# Fitting an antibody to a Flammeovirga UPF0033 protein

How do you bind a surface where greasy side chains lie right beside charged ones? Covering hydrocarbon pays, but taking water away from a charge costs energy unless you supply a partner. That is the problem posed by our target, a UPF0033 domain-containing protein from Flammeovirga, whose helices and loops mix prolines and methionine with aspartates and lysines.

Here is the target: MESPELKKLDCSSLNCPMPIVKIAKAIKTMEIGEQVEVVATDPAFKADVEAWIRKTGHKMISFVEEGKSKTTVIEKTK

And here is our starting antibody Fv: VH: QVQLVQSGAEVKKPGASVKVSCKAFGYTFTSSMMHWVRQAPGQGLEWVGWIYPTNGETNYAQKFQGRVTMTRDTSISTAYMELSRLRSDDTAVYYCARNVDFKPGFPIWGQGTMVTVSS VL: DIQMTQSPSSVSASVGDRVTIACRASESIDKFLNWYQQRPGKAPQLLIYAADDLQSGVPSRFSGSGSGTDFTLTINSLQPEDFATYYCQQDYSVHYTFGGGTKLEIK

Predicted starting complex, target first:
């Protein structure tokens, strides 16, 4: 038995707020408890995701930076 | 009320520099990028670049690379755009503009600053 | 950079007419396309974002459509205050670009 595949969004080369726009659209098509992995390079990305999470009540599972690449996993909670 | 208020008109000679300011009211200055857009008389809109006020990171359109410098002073909620080695074709209205509410597009614009470059 | 081509460069129309304005991107930009109205001497005003989402406070006679490379702005039942210049703008790439503008004039 394999785990369900993690949904992935590539937001590299997008400026604030476009990564958040894509995340919000993706979340609408997800079930509660599903997760999406998002990659972005925008300098505002971490702060934007944190603010968006506070506004929406979804959950940030992880946030990892490697160079300019930023990767977060977000869980839909409602 | 969200508002962007820009510095007054400037007249400069070729070769000089100009620094335009944009002060933010009614929102958290560091919550989004500040964009700069210019418009020469009778011409279209041209994106100059953005600054991220939180850390000062910038991104400039290739045309302006090497001549434009964007900075900010977060203590007074003000962004700045400086354009050096001015030429007559830099004559334009310079606007600051920004996104709101994690939505694309610029619903908020400053009133514009006319910069005239003439001999 | 992604080039945005607007057509026509100008259009003459009468109050009550339906007008369409086209914008074409040099490569696919998904729905990352915004429309602005600019009246003489004023800053641009956002009309449509994300190709087809109406900005708050903008009359419903304005609508946008398209995805990929071809986009249109439609004004149904043109009003006197709609005579202005219209710009499309992509926010798909790190470097934003505007179309050259379409001037809408009264016939």
């Amino acid at each position: 038995m394999e785990s369900p595949e993690l949904k992935k969004l590539d937001c590299s080369s997008l400026n604030c707020p476009m990564p958040i726009v894509k995340i919000a659209k993706a979340i609408k098509t997800m079930e509660i408890g599903e997760q999406v992995e998002v990659v972005a390079t925008d300098p505002a990305f971490k702060a934007d995701v944190e603010a968006w999470i506070r506004k929406t009540g979804h959950k940030m599972i992880s946030f990892v930076e490697e160079g300019k690449s930023k990767t977060t996993v977000i869980e839909k909670t409602k | 009320q969200v508002q962007l208020v820009q510095s007054g008109a400037e007249v400069k000679k070729p070769g000089a520099s100009v620094k335009v300011s944009c002060k933010a009211f009614g929102y958290t200055f560091t919550s989004s990028m500040m964009h700069w857009v210019r418009q020469a008389p009778g011409q279209g809109l041209e994106w100059v670049g953005w600054i991220y006020p939180t850390n000062g990171e910038t991104n400039y359109a290739q045309k302006f690379q090497g001549r434009v410098t964007m900075t900010r002073d977060t203590s007074i909620s003000t962004a700045y755009m400086e354009l050096s080695r001015l030429r007559s074709d830099d004559t334009a209205v310079y606007y600051c503009a920004r996104n709101v509410d994690f939505k694309p597009g610029f619903p908020i614009w400053g009133q514009g600053t006319m910069v005239t470059v003439s001999s | 950079d992604i080039q945005m081509t607007q057509s026509p460069s100008s259009v003459s129309a009468s109050v009550g007419d339906r007008v369409t304005i086209a914008c074409r991107a040099s490569e696919s930009i998904d729905k990352f396309l915004n429309w602005y109205q600019q009246r003489p001497g004023k800053a641009p005003q956002l009309l449509i974002y994300a190709a087809d989402d109406l900005q708050s406070g903008v009359p419903s006679r304005f609508s946008g459509s398209g995805s990929g490379t071809d986009f249109t702005l439609t004004i149904n039942s043109l009003q006197p205050e709609d005579f202005a210049t219209y710009y499309c703008q992509q926010d798909y790439s790190v470097h934003y670009t505007f179309g050259g503008g379409t001037k809408l004039e009264i016939k």

Every structure and binding effect here comes from prediction rather than measurement. Numbering is sequential along each chain; antibody residues carry VH or VL, and all others belong to the target.

At the outset, VH covers the target's P17 and P43 and reaches the helix bearing D48 and W52, while VL meets the stretch from S13 to K22. Each step makes one mutation in the parent, the best design so far.

## VH K103E

We begin with a charge reversal in CDR-H3, and the model suggests that VH K103E leaves affinity about where it was. The lysine only grazes target P17, and the glutamate grazes P17 and V21. Neither charge appears to have a partner, and we keep the parent.

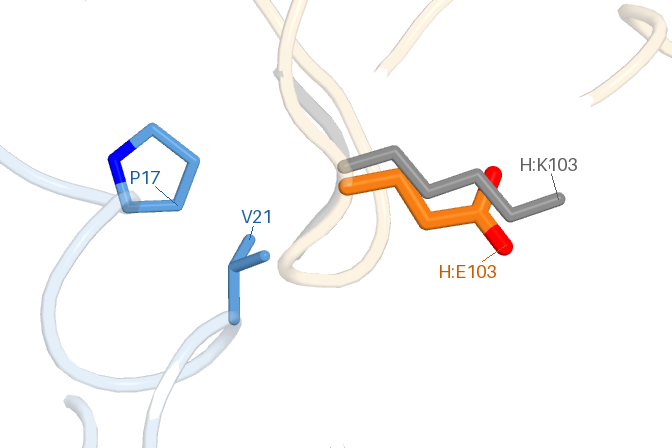
VH K103E beside target P17 and V21, with the old side chain gray, the new one orange and the target residues blue. Here and below, any dashes link polar atoms that lie close in one sampled model; the text goes by what most predictions agree on, which may be fewer bonds.

## VL F32L

Predicted binding by the VL F32L variant trails the parent's badly. This CDR-L1 phenylalanine lies against target L14, M18 and K22, whereas leucine yields no reliable structure of the complex. The broad ring probably covers a surface that leucine cannot span, and it stays.

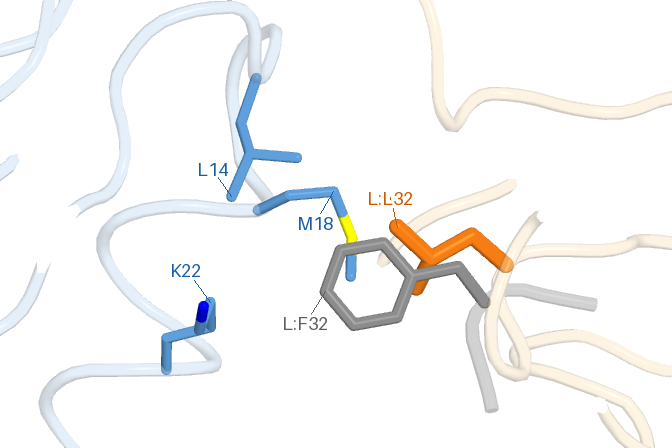
VL F32L with target L14, M18 and K22.

## VH F102Y

In silico, the VH F102Y variant's affinity declines relative to the parent. The phenylalanine, in CDR-H3, nestles among target I20, D48, A51 and W52. The tyrosine variant cannot be placed with confidence, so we can only infer that an added hydroxyl suits this largely nonpolar patch poorly. We drop it.

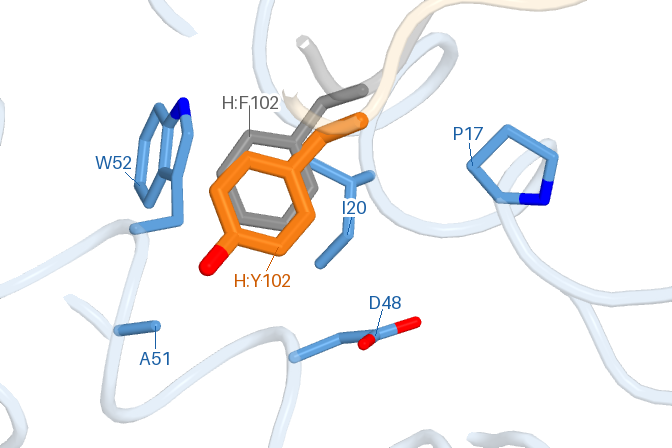
VH F102Y with target P17, I20, D48, A51 and W52.

## VH N55E

Computed binding strength for VH N55E seems level with the parent's. Asparagine and glutamate alike merely brush target P43 from CDR-H2, so the added charge presumably stays in water. The parent stands.

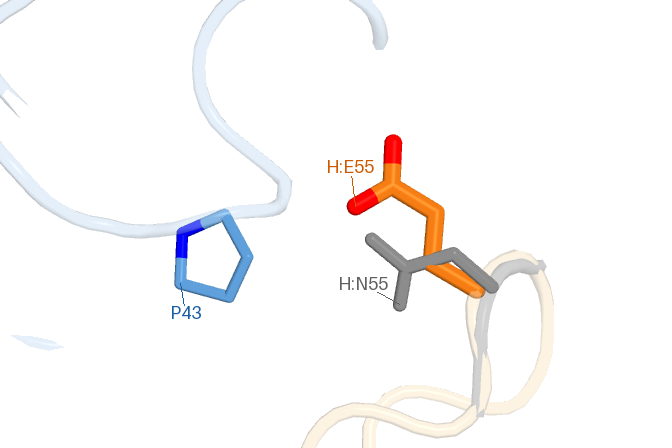
VH N55E near target P43.

## VH M33S

When VH M33S is modeled, the complex is about as stable as before. The CDR-H1 methionine rests on target C16 and P43, while serine makes no lasting contact. Apparently that packing is worth little, a reminder that touching and contributing are different things. We keep the parent.

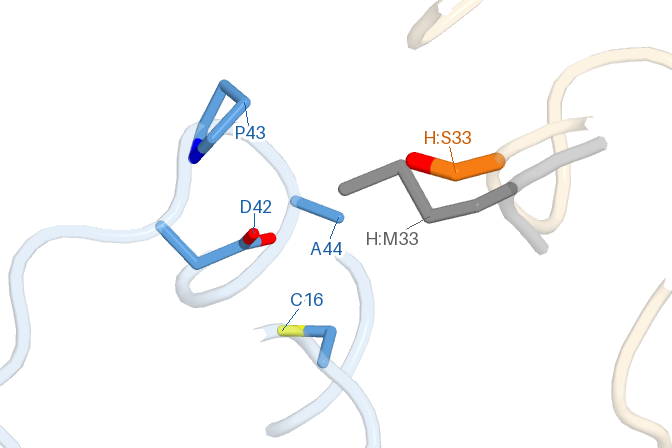
VH M33S with target C16, D42, P43 and A44.

## VL D91H

The model suggests that VL D91H lowers affinity. The aspartate, in CDR-L3, sits against target M18, and the histidine variant gives no trustworthy arrangement to inspect. Added bulk or lost charge could be responsible. Aspartate stays.

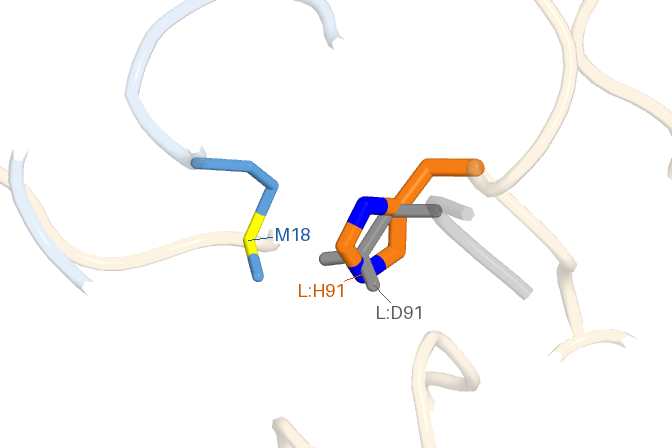
VL D91H beside target M18.

## VL K31D

Predicted binding by the VL K31D variant surpasses the parent's. The CDR-L1 lysine has no persistent contact with the target, but aspartate forms a salt bridge with K25. Reversing the charge likely turns a mild repulsion into an attraction, and this variant becomes the parent.

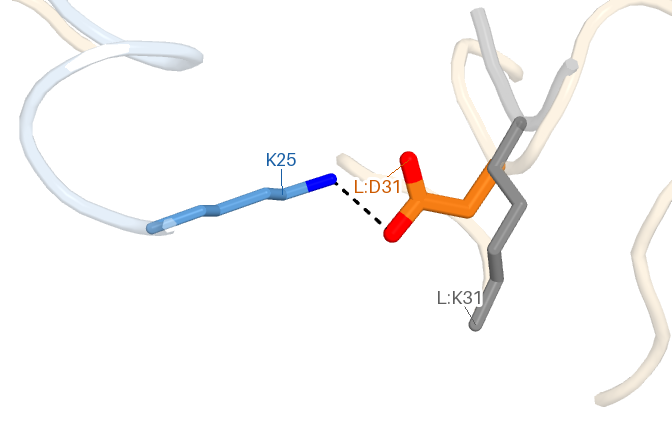
VL K31D with target K25.

## VL D91V

In silico, affinity falls with VL D91V. Valine lies against target M18 just as aspartate does, so the contacts don't explain the loss. A nonpolar neighbor for methionine sounds attractive, but perhaps the carboxylate helps organize the antibody's own loops. We retain it.

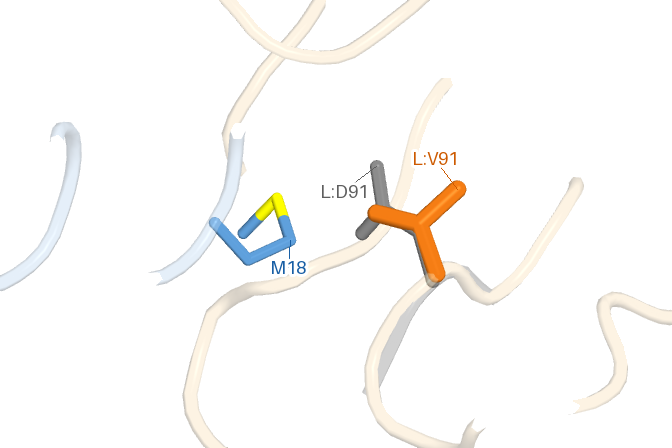
VL D91V beside target M18.

## VH M33Y

Modeled binding for VH M33Y seems stronger than for the parent. Tyrosine keeps methionine's contacts with target C16 and P43, adds N15, and hydrogen-bonds to D42. Since serine and methionine come out alike, the gain plausibly needs a rigid ring that both packs and carries a hydroxyl far enough to meet D42. We carry it forward alongside VL K31D.

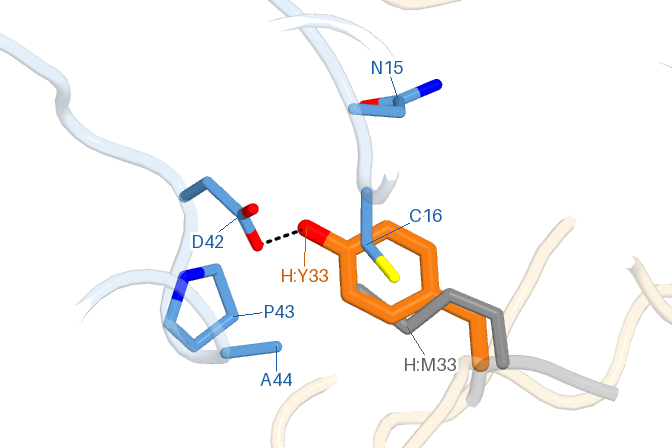
VH M33Y with target N15, C16, D42, P43 and A44.

## VH F102L

When VH F102L is modeled, the complex is stabilized. Leucine keeps target I20, D48 and W52, gives up A51 and picks up P17. A compact, branched hydrocarbon may fit this patch more comfortably than phenylalanine or tyrosine does. The mutation joins the parent.

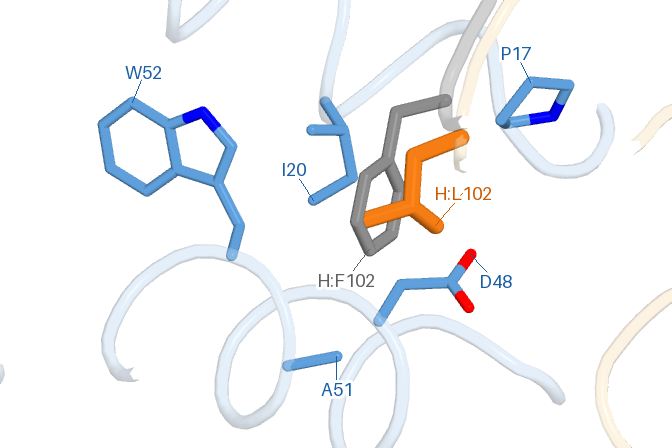
VH F102L among target P17, I20, D48, A51 and W52.

## VH N99Q

The model puts affinity lower with VH N99Q. This CDR-H3 position still contacts target P17 and gains a hydrogen bond to the backbone of C16. Meanwhile, VH Y33 loses target N15 and picks up A44, with a hydrogen bond to its backbone. The longer side chain may unsettle its neighbors at a cost the new bonds don't repay, and we keep asparagine.

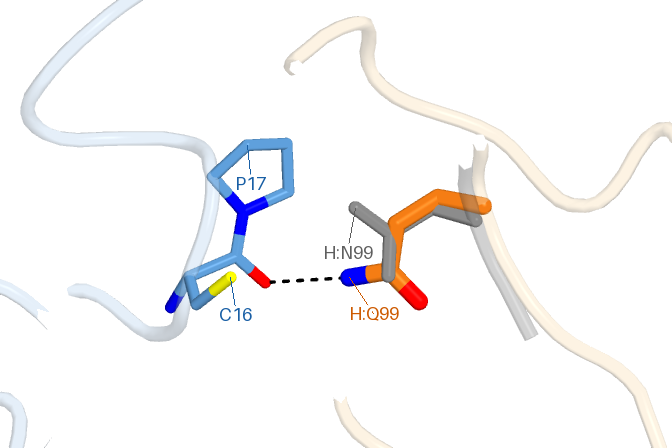
VH N99Q with target C16 and P17.

## VH S32G

Predicted binding by the VH S32G variant resembles the parent's. Either residue only skims target C16 from CDR-H1, which suggests the serine hydroxyl adds little. The parent is unchanged.

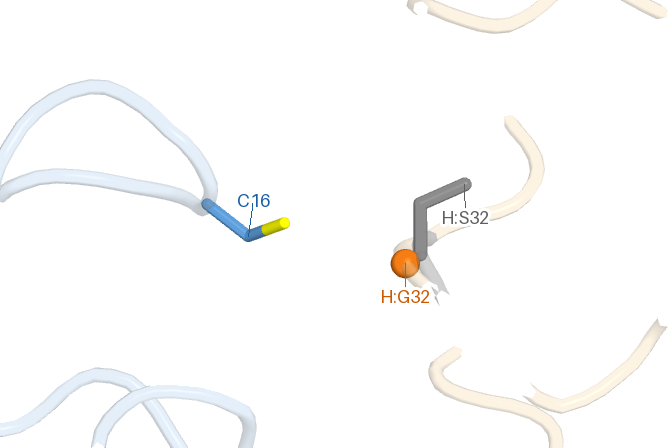
VH S32G near target C16.

## VH L102K

In silico, VH L102K loses affinity relative to the parent. Lysine retains target P17 and forms a salt bridge with D48, but gives up I20 and W52; VL F32 also loses target K22. The ion pair apparently cannot pay for the lost nonpolar packing and for drawing charges out of water. Leucine stays.

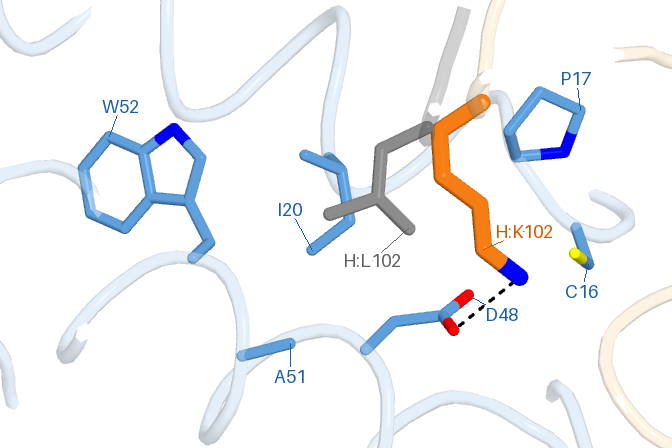
VH L102K with target C16, P17, I20, D48, A51 and W52.

## VH E57L

Computed binding for VH E57L seems weaker than for the parent. Both side chains meet target P43 from CDR-H2, but with leucine, VH Y33 trades its packing on N15 and P43 for contact with A44 and a hydrogen bond to that backbone. This shift may be the cost, or glutamate may offer a longer-range attraction to target K68, though no salt bridge appears. We keep glutamate.

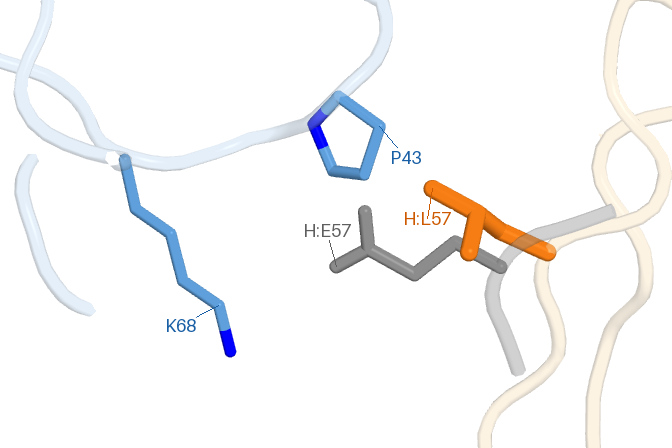
VH E57L with target P43 and K68.

## VH L102H

When VH L102H is modeled, the complex is sharply destabilized. Histidine keeps target P17, I20 and D48 and hydrogen-bonds to D48, but loses W52. New hydrogen bonds from VH Y33 and VL V94 to the target backbone at A44 and S13 don't rescue it. As with lysine, a polar group seems a poor substitute for hydrocarbon against W52, and leucine remains.

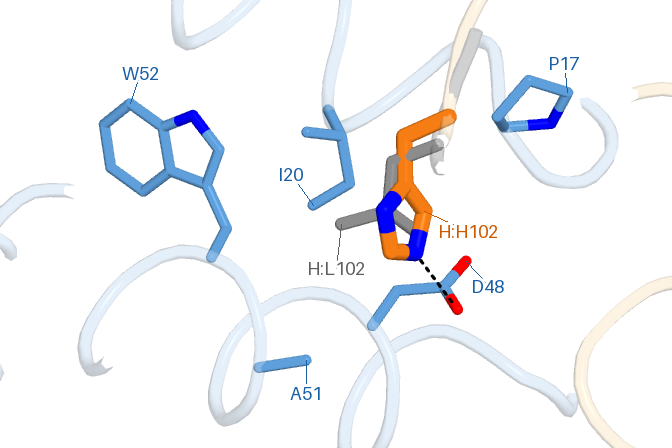
VH L102H among target P17, I20, D48, A51 and W52.

## VL S93M

The model suggests that VL S93M leaves affinity lower than before. The CDR-L3 serine lightly touches target S13 and N15, and methionine brushes only N15. Such faint contacts offer no clear explanation. We keep serine.

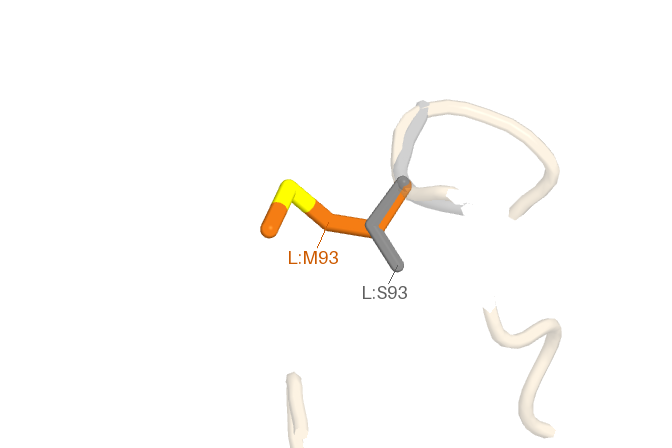
VL S93M, with no target residue close enough to be drawn.

## VL D91F

Predicted binding by the VL D91F variant falls far behind the parent's. The ring still meets target M18, but VH N99 loses P17 and VH P104 loses V21. Bulk in VL seems to push CDR-H3 out of position, and the parent stands.

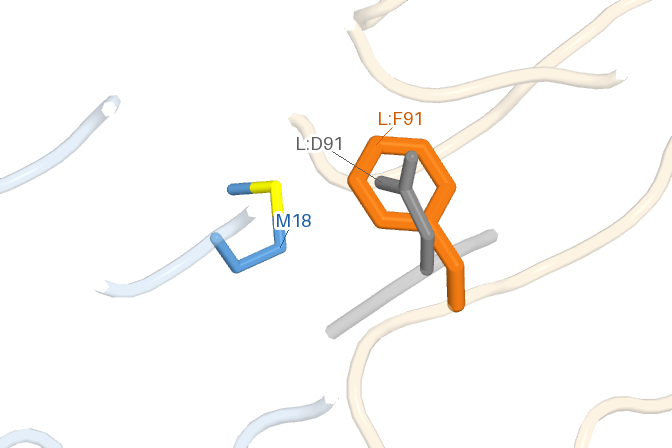
VL D91F beside target M18.

## VH M33Y, VH F102L and VL K31D together

The best design overall carries these three mutations. It is predicted to bind far better than the start, with a confidently modeled interface.

Here is its sequence: VH: QVQLVQSGAEVKKPGASVKVSCKAFGYTFTSSYMHWVRQAPGQGLEWVGWIYPTNGETNYAQKFQGRVTMTRDTSISTAYMELSRLRSDDTAVYYCARNVDLKPGFPIWGQGTMVTVSS VL: DIQMTQSPSSVSASVGDRVTIACRASESIDDFLNWYQQRPGKAPQLLIYAADDLQSGVPSRFSGSGSGTDFTLTINSLQPEDFATYYCQQDYSVHYTFGGGTKLEIK

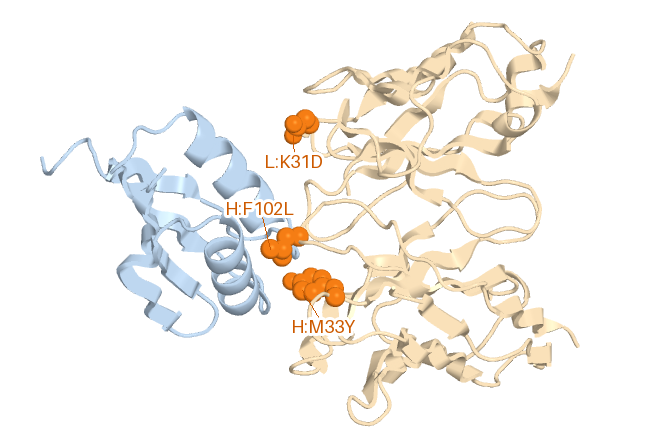
The whole final complex, with the target pale blue, the antibody pale orange, and the side chains of VH Y33, VH L102 and VL D31 as orange spheres.

So what does this target want? At the patch formed by P17, I20 and W52, the predictions favor a compact hydrocarbon, VH L102, even with D48 alongside. They favor rings elsewhere: VL F32 across M18 and K22, and VH Y33 over C16 and P43, with its hydroxyl reaching D42. They also favor an acid, VL D31, opposite K25.

Around these, the predictions prefer aspartate at VL 91, asparagine at VH 99, glutamate at VH 57 and serine at VL 93 to the replacements tried. VH W50, VL V94 and VL Y96 hold target N15, VH Y52 covers P43 and A44, and VH P104 covers M18 and V21, although no step tests them. The peripheral VH positions 32, 55 and 103 appear indifferent to the changes made there.

The predictions disfavor polar or charged groups at VH 102, shrinking VL F32 to leucine, and bulky or nonpolar replacements for VL D91. Across this site, they favor a new hydrogen bond or salt bridge when the surrounding packing survives intact.